User: The target is a DUF4242 domain-containing protein from a Chloroflexota bacterium, possibly just one domain of it: MNYYLAEMKLRVDAGSDLSWIRQVLDAACRRVDGASPGLKILSAVHIPDDGRLSCIVTAAGREDVQRLFDIALLPSARVLEVVDV

The starting binder is an antibody Fv: VH: DVQLQESGPSLVKPSQTLSLTCSVTGDLISSYSWSWIRKFPGNRLEYMGYVSYKGNAYYNPSLKSRISITRDTSKNQYYLDLNSVTTEDTATYYCANEHLDYWGQGTLVTVSA VL: DIVLTQSPATLSVTPGNSVSLSCRASQSVVYQLHWYQQKSHESPRLLIKAANKRESGIPSRFSGSGSGTDFTLSINSVETEDFGMYFCQQQLEFPLTFGGGTKLEIK

Modelled complex:
Amino acid sequence: MNYYLAEMKLRVDAGSDLSWIRQVLDAACRRVDGASPGLKILSAVHIPDDGRLSCIVTAAGREDVQRLFDIALLPSARVLEVVDV
Amino acid sequence: DVQLQESGPSLVKPSQTLSLTCSVTGDLISSYSWSWIRKFPGNRLEYMGYVSYKGNAYYNPSLKSRISITRDTSKNQYYLDLNSVTTEDTATYYCANEHLDYWGQGTLVTVSA
Amino acid sequence: DIVLTQSPATLSVTPGNSVSLSCRASQSVVYQLHWYQQKSHESPRLLIKAANKRESGIPSRFSGSGSGTDFTLSINSVETEDFGMYFCQQQLEFPLTFGGGTKLEIK
Repeated sequence: MNYYLAEMKLRVDAGSDLSWIRQVLDAACRRVDGASPGLKILSAVHIPDDGRLSCIVTAAGREDVQRLFDIALLPSARVLEVVDV
Repeated sequence: DVQLQESGPSLVKPSQTLSLTCSVTGDLISSYSWSWIRKFPGNRLEYMGYVSYKGNAYYNPSLKSRISITRDTSKNQYYLDLNSVTTEDTATYYCANEHLDYWGQGTLVTVSA
Repeated sequence: DIVLTQSPATLSVTPGNSVSLSCRASQSVVYQLHWYQQKSHESPRLLIKAANKRESGIPSRFSGSGSGTDFTLSINSVETEDFGMYFCQQQLEFPLTFGGGTKLEIK
């Protein structure tokens, strides 16, 4: 299993409830090859000043992470392999 | 441009297996997931299942263990097998990509004695 | 399974008038709802993606709105080419499901 940082531009209304973001990501995890072990969203944060969503994801490969965001109908993401320090 | 085309028999007898092929051009099937959908008389659409970019298949529970979806990446084709058909399986069958924005033209399959 | 209920089942309209088609989900699908048009002897055509995003090549008289459980497809000034079936479809949870459809026909 590898660790990935995924970042995308995602504008949201100021002060709005953002729980829908985690809802769509969790649903997408169930659909990315649903029996694929190790696909998990470890953290997801929205950065209001940037209008960006940043996620740490474990997955078998980068393509699994890209498929996750495609299935969630979220914007195109920059996906980088990262290491835990 | 991605294009999808269904092929297979238009008539199948009850209790037999309905087998269809989807031929894909304009992209490699190994890179994406691919779906089967059917439309019954009376305009009811049913999502049947898909084969993933890893080659794993996922099926609508309504079809239980009657359905099998497979692929052959060397031919750029994927397949539908539906076992033990009845007249209630008479429908137009479509292949489509994962997000259902590219569809084949559809093929009518009639299940009749 | 998430059930999508479309209403009305049939909508008769004179060309030039505007209409709204309803799709209601049995549970929230957030924005993961799509609208399709299907004319006789054709494949479904994606009109609106993700509740309100019009696909390339779709006339601006088509628009979508709503989120959660209640969604609307609006057609401003219906043209004769618009007659046919309209389906909503949810993509939040497997299995993907479709509404029962609304038939748009000439009055």

What is its site like?

Model: It is mostly helical, running from Trp20 to Pro37 and from Glu63 to Leu73, with both nonpolar and charged side chains. H: and L: mark the binder's heavy and light chains, unprefixed residues are the target's, and numbering is sequential along each chain. All structures and outcomes here are computed, not measured. Each trial is compared with the parent, the best design so far.

User: What does H:Tyr32Asp/L:Gln32Met do? The tyrosine grazes Arg67, while the glutamine hydrogen-bonds to Ala72's backbone and rests on Leu73.

Model: The pair scores above the start and becomes the parent. L:Met32 trades the hydrogen bond for packing on Val24, Ala72 and Leu73, a patch that plausibly suits a flexible, nonpolar side chain. H:Asp32 only brushes Arg67, though its charge is complementary. Neither edit can be credited alone.

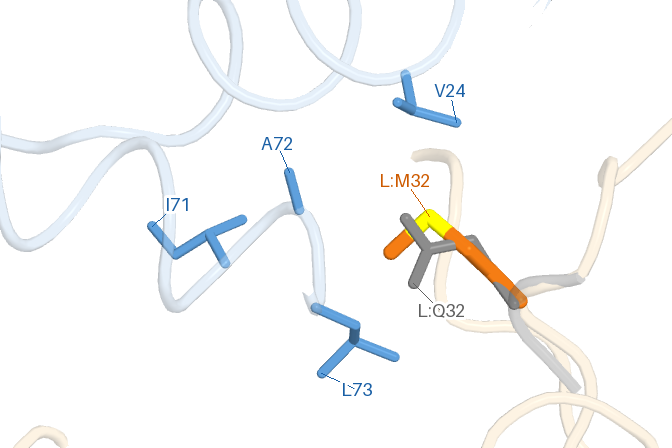
L:Gln32Met beside Val24, Ala72 and Leu73, with the old side chain gray, the new one orange and the target's residues blue. These views use one predicted model apiece and draw its polar contacts as dashes; the description keeps to bonds found in a majority of the models.

User: And H:Ser31Phe/L:Tyr31Phe? The serine skims Arg67; the tyrosine lies against Trp20 and Val24 and hydrogen-bonds to Ala72's backbone.

Model: This is a poorer predicted binder. L:Phe31 keeps the packing and adds Leu73, but loses the hydrogen bond, a possible cause. H:Phe31 adds bulk while still hardly reaching Arg67.

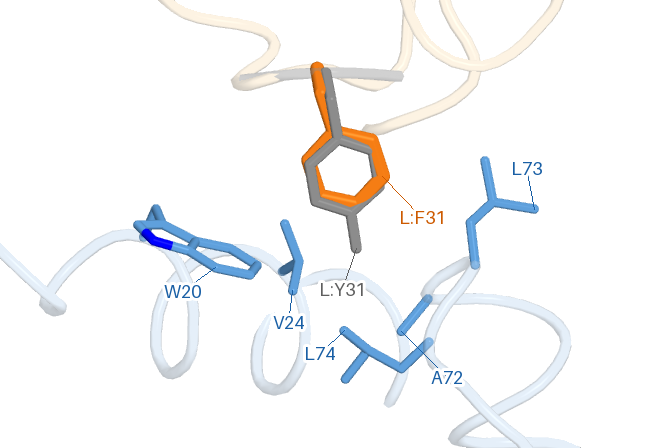
L:Tyr31Phe near Trp20, Val24, Ala72 and Leu73.

User: L:Leu92 packs against Val24 and Ala27. How does L:Leu92Phe fare?

Model: It is predicted to be advantageous and is carried forward. The ring rests on Ala27, and L:Tyr31 gains Leu73, although the salt bridge from L:Glu93 to Arg30 disappears. A broad ring may cover the small alanine better.

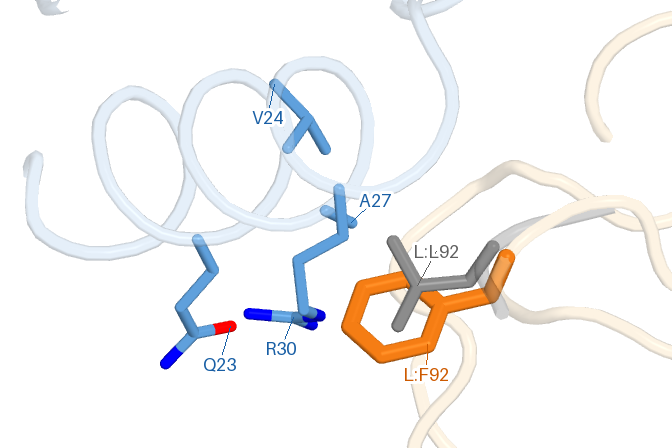
L:Leu92Phe with Gln23, Val24, Ala27 and Arg30.

User: What about H:Tyr50Asp/L:Val30Arg? The tyrosine lightly contacts Arg31, and the valine sits on Val24.

Model: The variant scores far below the parent, and the model cannot place it reliably. A charge beside nonpolar Val24, or the loss of the aromatic ring, could be responsible.

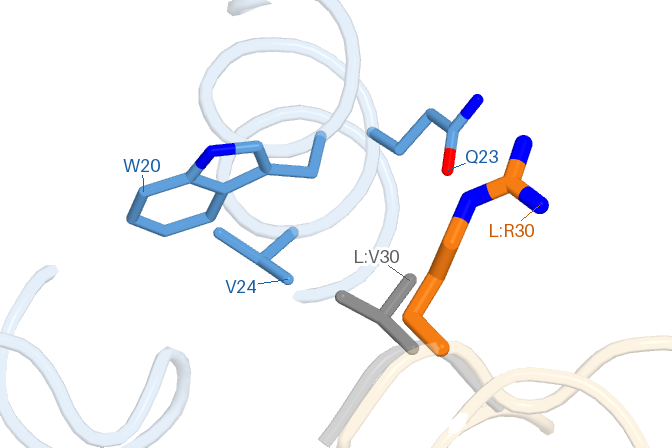
L:Val30Arg laid onto the parent's pose, near Trp20, Gln23 and Val24.

User: L:Leu96 only just reaches Arg31. What happens with L:Leu96Phe?

Model: The edit is predicted to be damaging. The ring does pack against Arg31, so the contacts don't explain the drop.

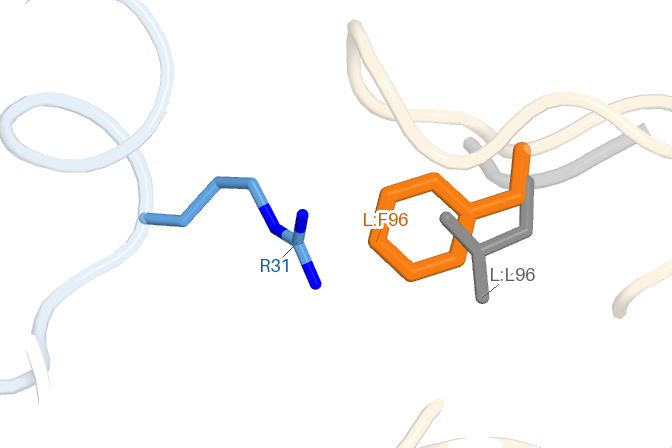
L:Leu96Phe next to Arg31.

User: H:Lys54 lies against Asp33 and forms a salt bridge with Asp64. What of H:Lys54His?

Model: It is predicted to be tolerated, scoring about level with the parent, which stays. Histidine hydrogen-bonds to Asp64 and packs on Ala35, while L:Gln91 gains a hydrogen bond to Ile71's backbone. Together these may offset the lost salt bridge.

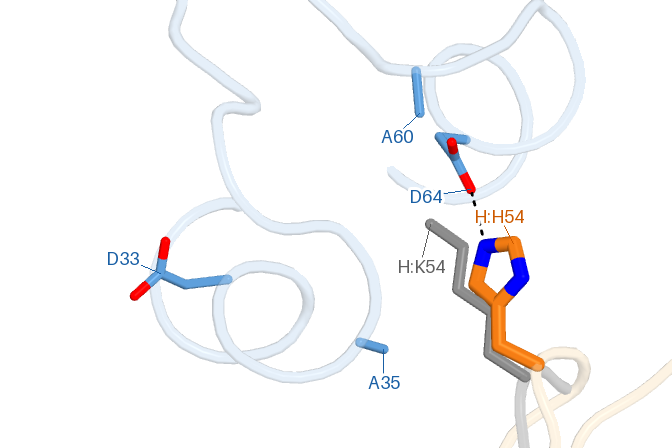
H:Lys54His among Asp33, Ala35 and Asp64.

User: How about L:Phe92His, replacing the ring on Ala27?

Model: That makes a poorer predicted binder. Histidine merely brushes Gln23, Ala27 and Arg31, and L:Met32 loses Val24. The L:Glu93 salt bridge to Arg30 returns without rescuing it, suggesting that nonpolar coverage matters more here.

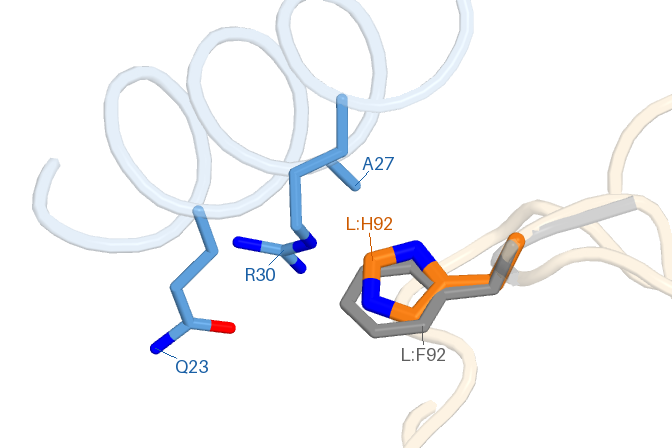
L:Phe92His with Gln23, Ala27 and Arg30.

User: Take H:Tyr53Phe/H:Asn56Lys. The tyrosine packs against Glu63 and Arg67 and hydrogen-bonds to Asp64; the asparagine rests on Asp33 and hydrogen-bonds to it.

Model: The pair scores below the parent. H:Phe53 keeps its packing but has no hydroxyl for Asp64, and H:Lys56 leaves Asp33, only grazing Gly34. Either lost hydrogen bond could account for it.

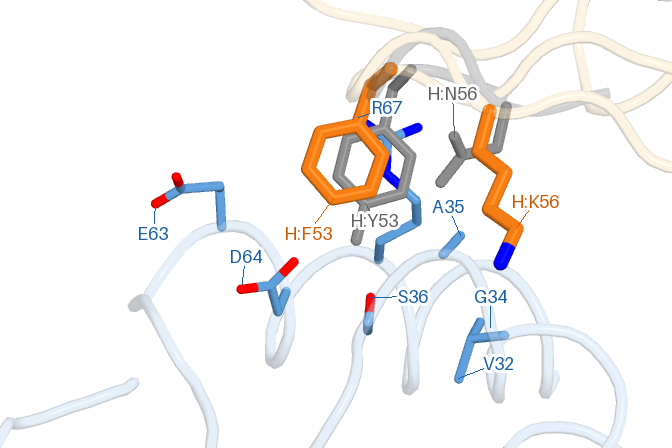
H:Tyr53Phe/H:Asn56Lys near Gly34, Glu63, Asp64 and Arg67.

User: And L:Met32Leu/L:Phe92Leu? The methionine covers Val24, Ala72 and Leu73, and the phenylalanine covers Ala27.

Model: The combination is predicted to be damaging. L:Leu32 keeps Val24 and Leu73 but misses Ala72, while L:Leu92 still meets Ala27. Undoing the earlier gain at L:92 may be explanation enough, so leucine's effect at L:32 is uncertain.

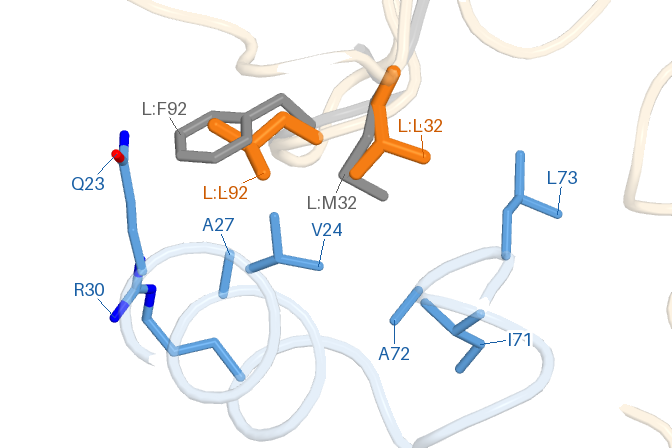
L:Met32Leu/L:Phe92Leu with Val24, Ala27, Ala72 and Leu73.

User: What comes of H:Ser52Asn/L:Ala50Arg? The serine packs on Asp33 and hydrogen-bonds to it; the alanine scarcely meets Leu73.

Model: This is a much poorer predicted binder. H:Asn52 loses Asp33 and only skims Val32, perhaps because it is too large for the serine's place. L:Arg50 packs against Leu73 but brings a charge to a nonpolar surface, which may also hurt.

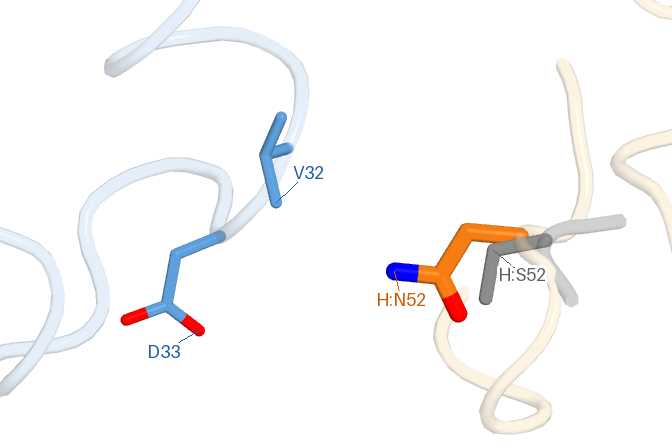
H:Ser52Asn near Val32 and Asp33.

User: What does H:Lys54Gln do to the lysine's hold on Asp33 and Asp64?

Model: It scores far below the parent. Glutamine hydrogen-bonds to Asp64 but has neither lysine's charge nor histidine's packing on Ala35. A neutral hydrogen bond alone seems insufficient.

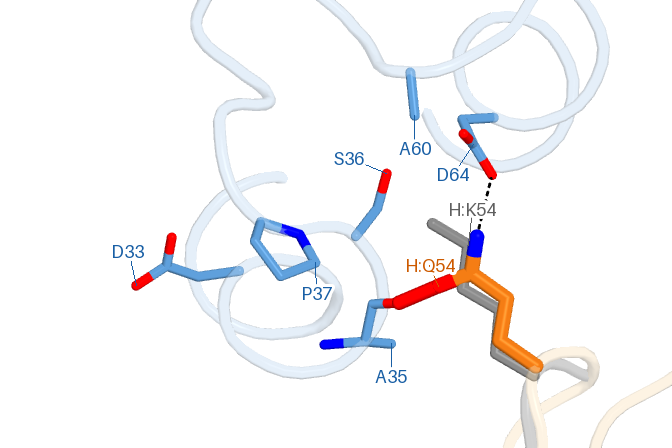
H:Lys54Gln with Asp33, Ala35 and Asp64.

User: And H:Lys54Val, at that same contact with the two aspartates?

Model: Valine is predicted to be severely damaging. It packs on Ala35 but offers Asp64 nothing. Histidine may get by because it supplies both packing and a hydrogen bond.

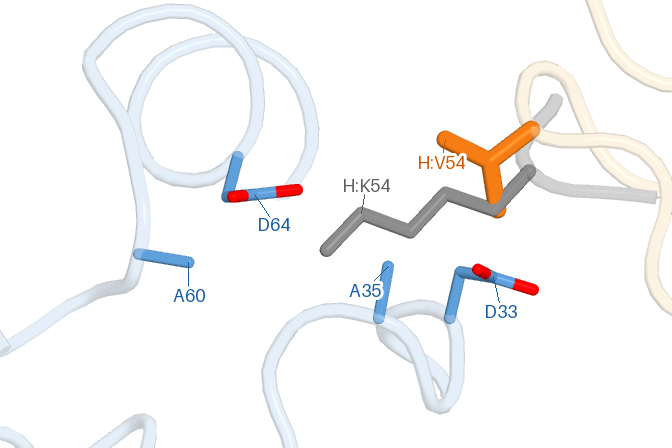
H:Lys54Val beside Asp33, Ala35 and Asp64.

User: Consider H:Asp32Tyr/H:Lys54Tyr. In the current parent, the aspartate forms a salt bridge with Arg67, as the lysine does with Asp64.

Model: The variant is a poorer predicted binder. H:Tyr54 packs on Ala35, Ser36 and Asp64 and hydrogen-bonds to Asp64, much as histidine does, but H:Tyr32 hardly contacts Arg67. Both salt bridges go, and their likely costs can't be separated.

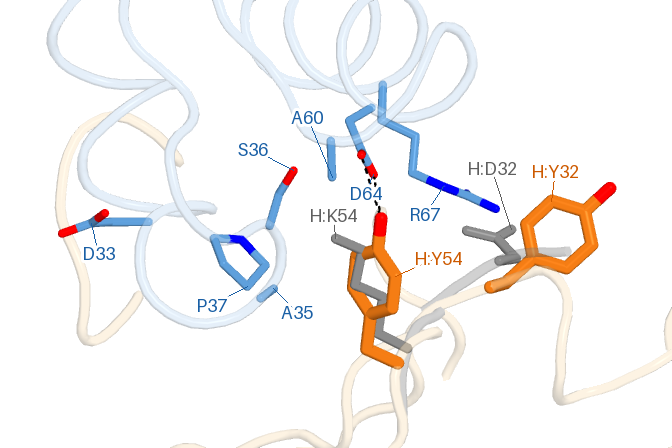
H:Lys54Tyr/H:Asp32Tyr with Ala35, Ser36, Asp64 and Arg67.

User: What about H:His99Asn/L:Met32Lys? The histidine packs on Asp70 and hydrogen-bonds to it; the methionine sits on Val24, Ala72 and Leu73.

Model: It scores far below the parent, with no dependable binding arrangement. Burying lysine's charge in that nonpolar patch is a plausible cause, though the asparagine may contribute.

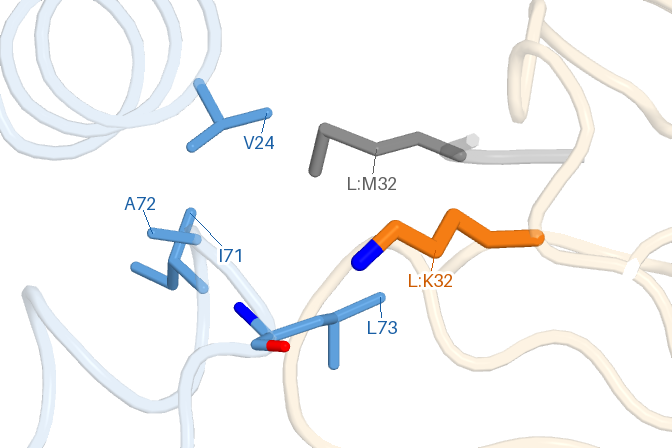
L:Met32Lys near Val24, Ala72 and Leu73.

User: And H:Asp32Glu/L:Met32Lys, changing the partner of Arg67 along with that methionine?

Model: This too is predicted to be highly damaging, and its placement is uncertain. Glutamate preserves the charge, so suspicion falls on the lysine both variants share, although it is never tested alone.

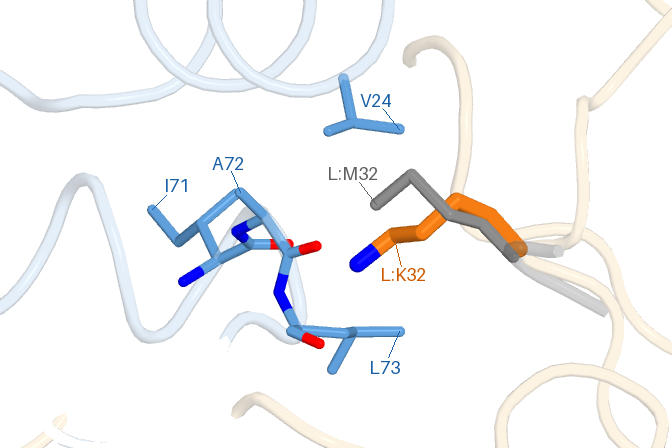
L:Met32Lys laid onto the parent's pose, by Val24, Ala72 and Leu73.

User: How does H:Ser33Leu/H:Lys54Tyr fare? The serine brushes Arg67, and the lysine contacts Asp33 and Asp64.

Model: It is a far poorer predicted binder, for which no convincing complex emerges. The earlier variant with H:Tyr54 keeps a defined interface, so crowding by the leucine is a reasonable guess.

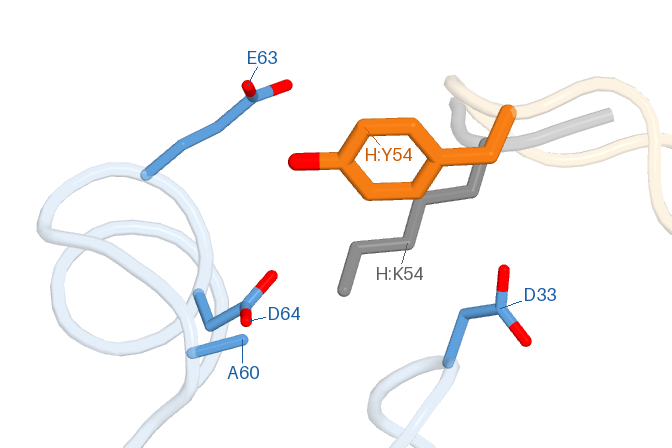
H:Lys54Tyr laid onto the parent's pose, near Asp33, Glu63 and Asp64.

User: What of H:His99Lys/L:Phe94Leu? The histidine hydrogen-bonds to Asp70 and rests on it, while the phenylalanine has no consistent target contact.

Model: The pair scores above the parent and replaces it. H:Lys99 keeps the packing and forms a salt bridge with Asp70, while L:Leu94 grazes Arg31. H:Tyr50 and H:Ser52 also settle against Ala35, the serine hydrogen-bonding to its backbone. The charge pairing is a likely help, but the smaller leucine could also allow a closer fit.

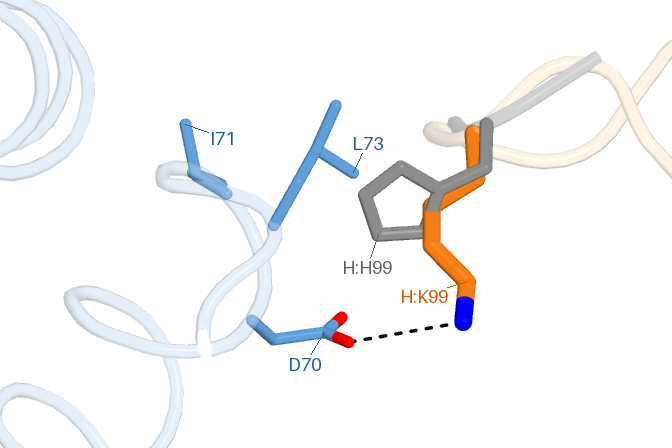
H:His99Lys with Asp70, Ile71 and Leu73.

User: Which design is best overall?

Model: This one, a far better predicted binder than the start, with a confidently modelled interface. It carries H:Tyr32Asp/H:His99Lys/L:Gln32Met/L:Leu92Phe/L:Phe94Leu.

Its sequence is: VH: DVQLQESGPSLVKPSQTLSLTCSVTGDLISSDSWSWIRKFPGNRLEYMGYVSYKGNAYYNPSLKSRISITRDTSKNQYYLDLNSVTTEDTATYYCANEKLDYWGQGTLVTVSA VL: DIVLTQSPATLSVTPGNSVSLSCRASQSVVYMLHWYQQKSHESPRLLIKAANKRESGIPSRFSGSGSGTDFTLSINSVETEDFGMYFCQQQFELPLTFGGGTKLEIK

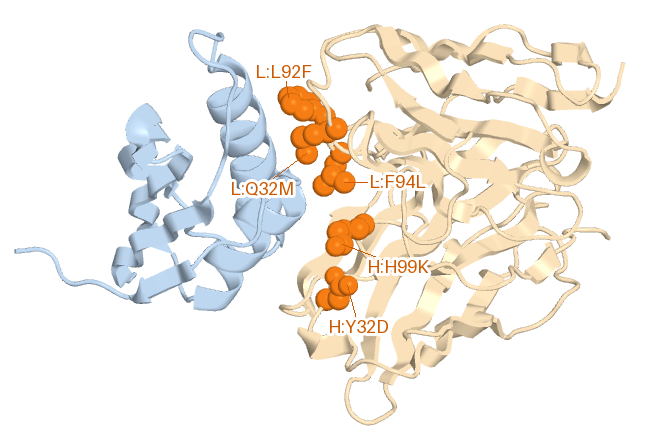
The whole final complex, with the target pale blue, the binder pale orange and the side chains that differ from the start as orange spheres.

User: So what does this target want from a binder?

Model: The predictions favor nonpolar coverage from the light chain: methionine at L:32 against Val24, Ala72 and Leu73, phenylalanine at L:92 over Ala27, and L:Val30 and L:Tyr31 by Val24 and Trp20.

From the heavy chain they favor complementary charges: H:Asp32 and H:Glu98 for Arg67, H:Lys99 for Asp70, and H:Lys54 for the acidic pair of Asp64 and Glu63, the latter its partner in the final model. Histidine is a tolerated substitute at H:54. H:Tyr53 hydrogen-bonds to Asp64, and H:Ser52 and H:Asn56 to Ala35's backbone.

Single edits argue against glutamine or valine at H:54, histidine at L:92 and phenylalanine at L:96. Paired edits suggest, less firmly, avoiding positive charges at L:30, L:32 and L:50, larger side chains at H:33 and H:52, and removal of the hydroxyls at H:53 and L:31.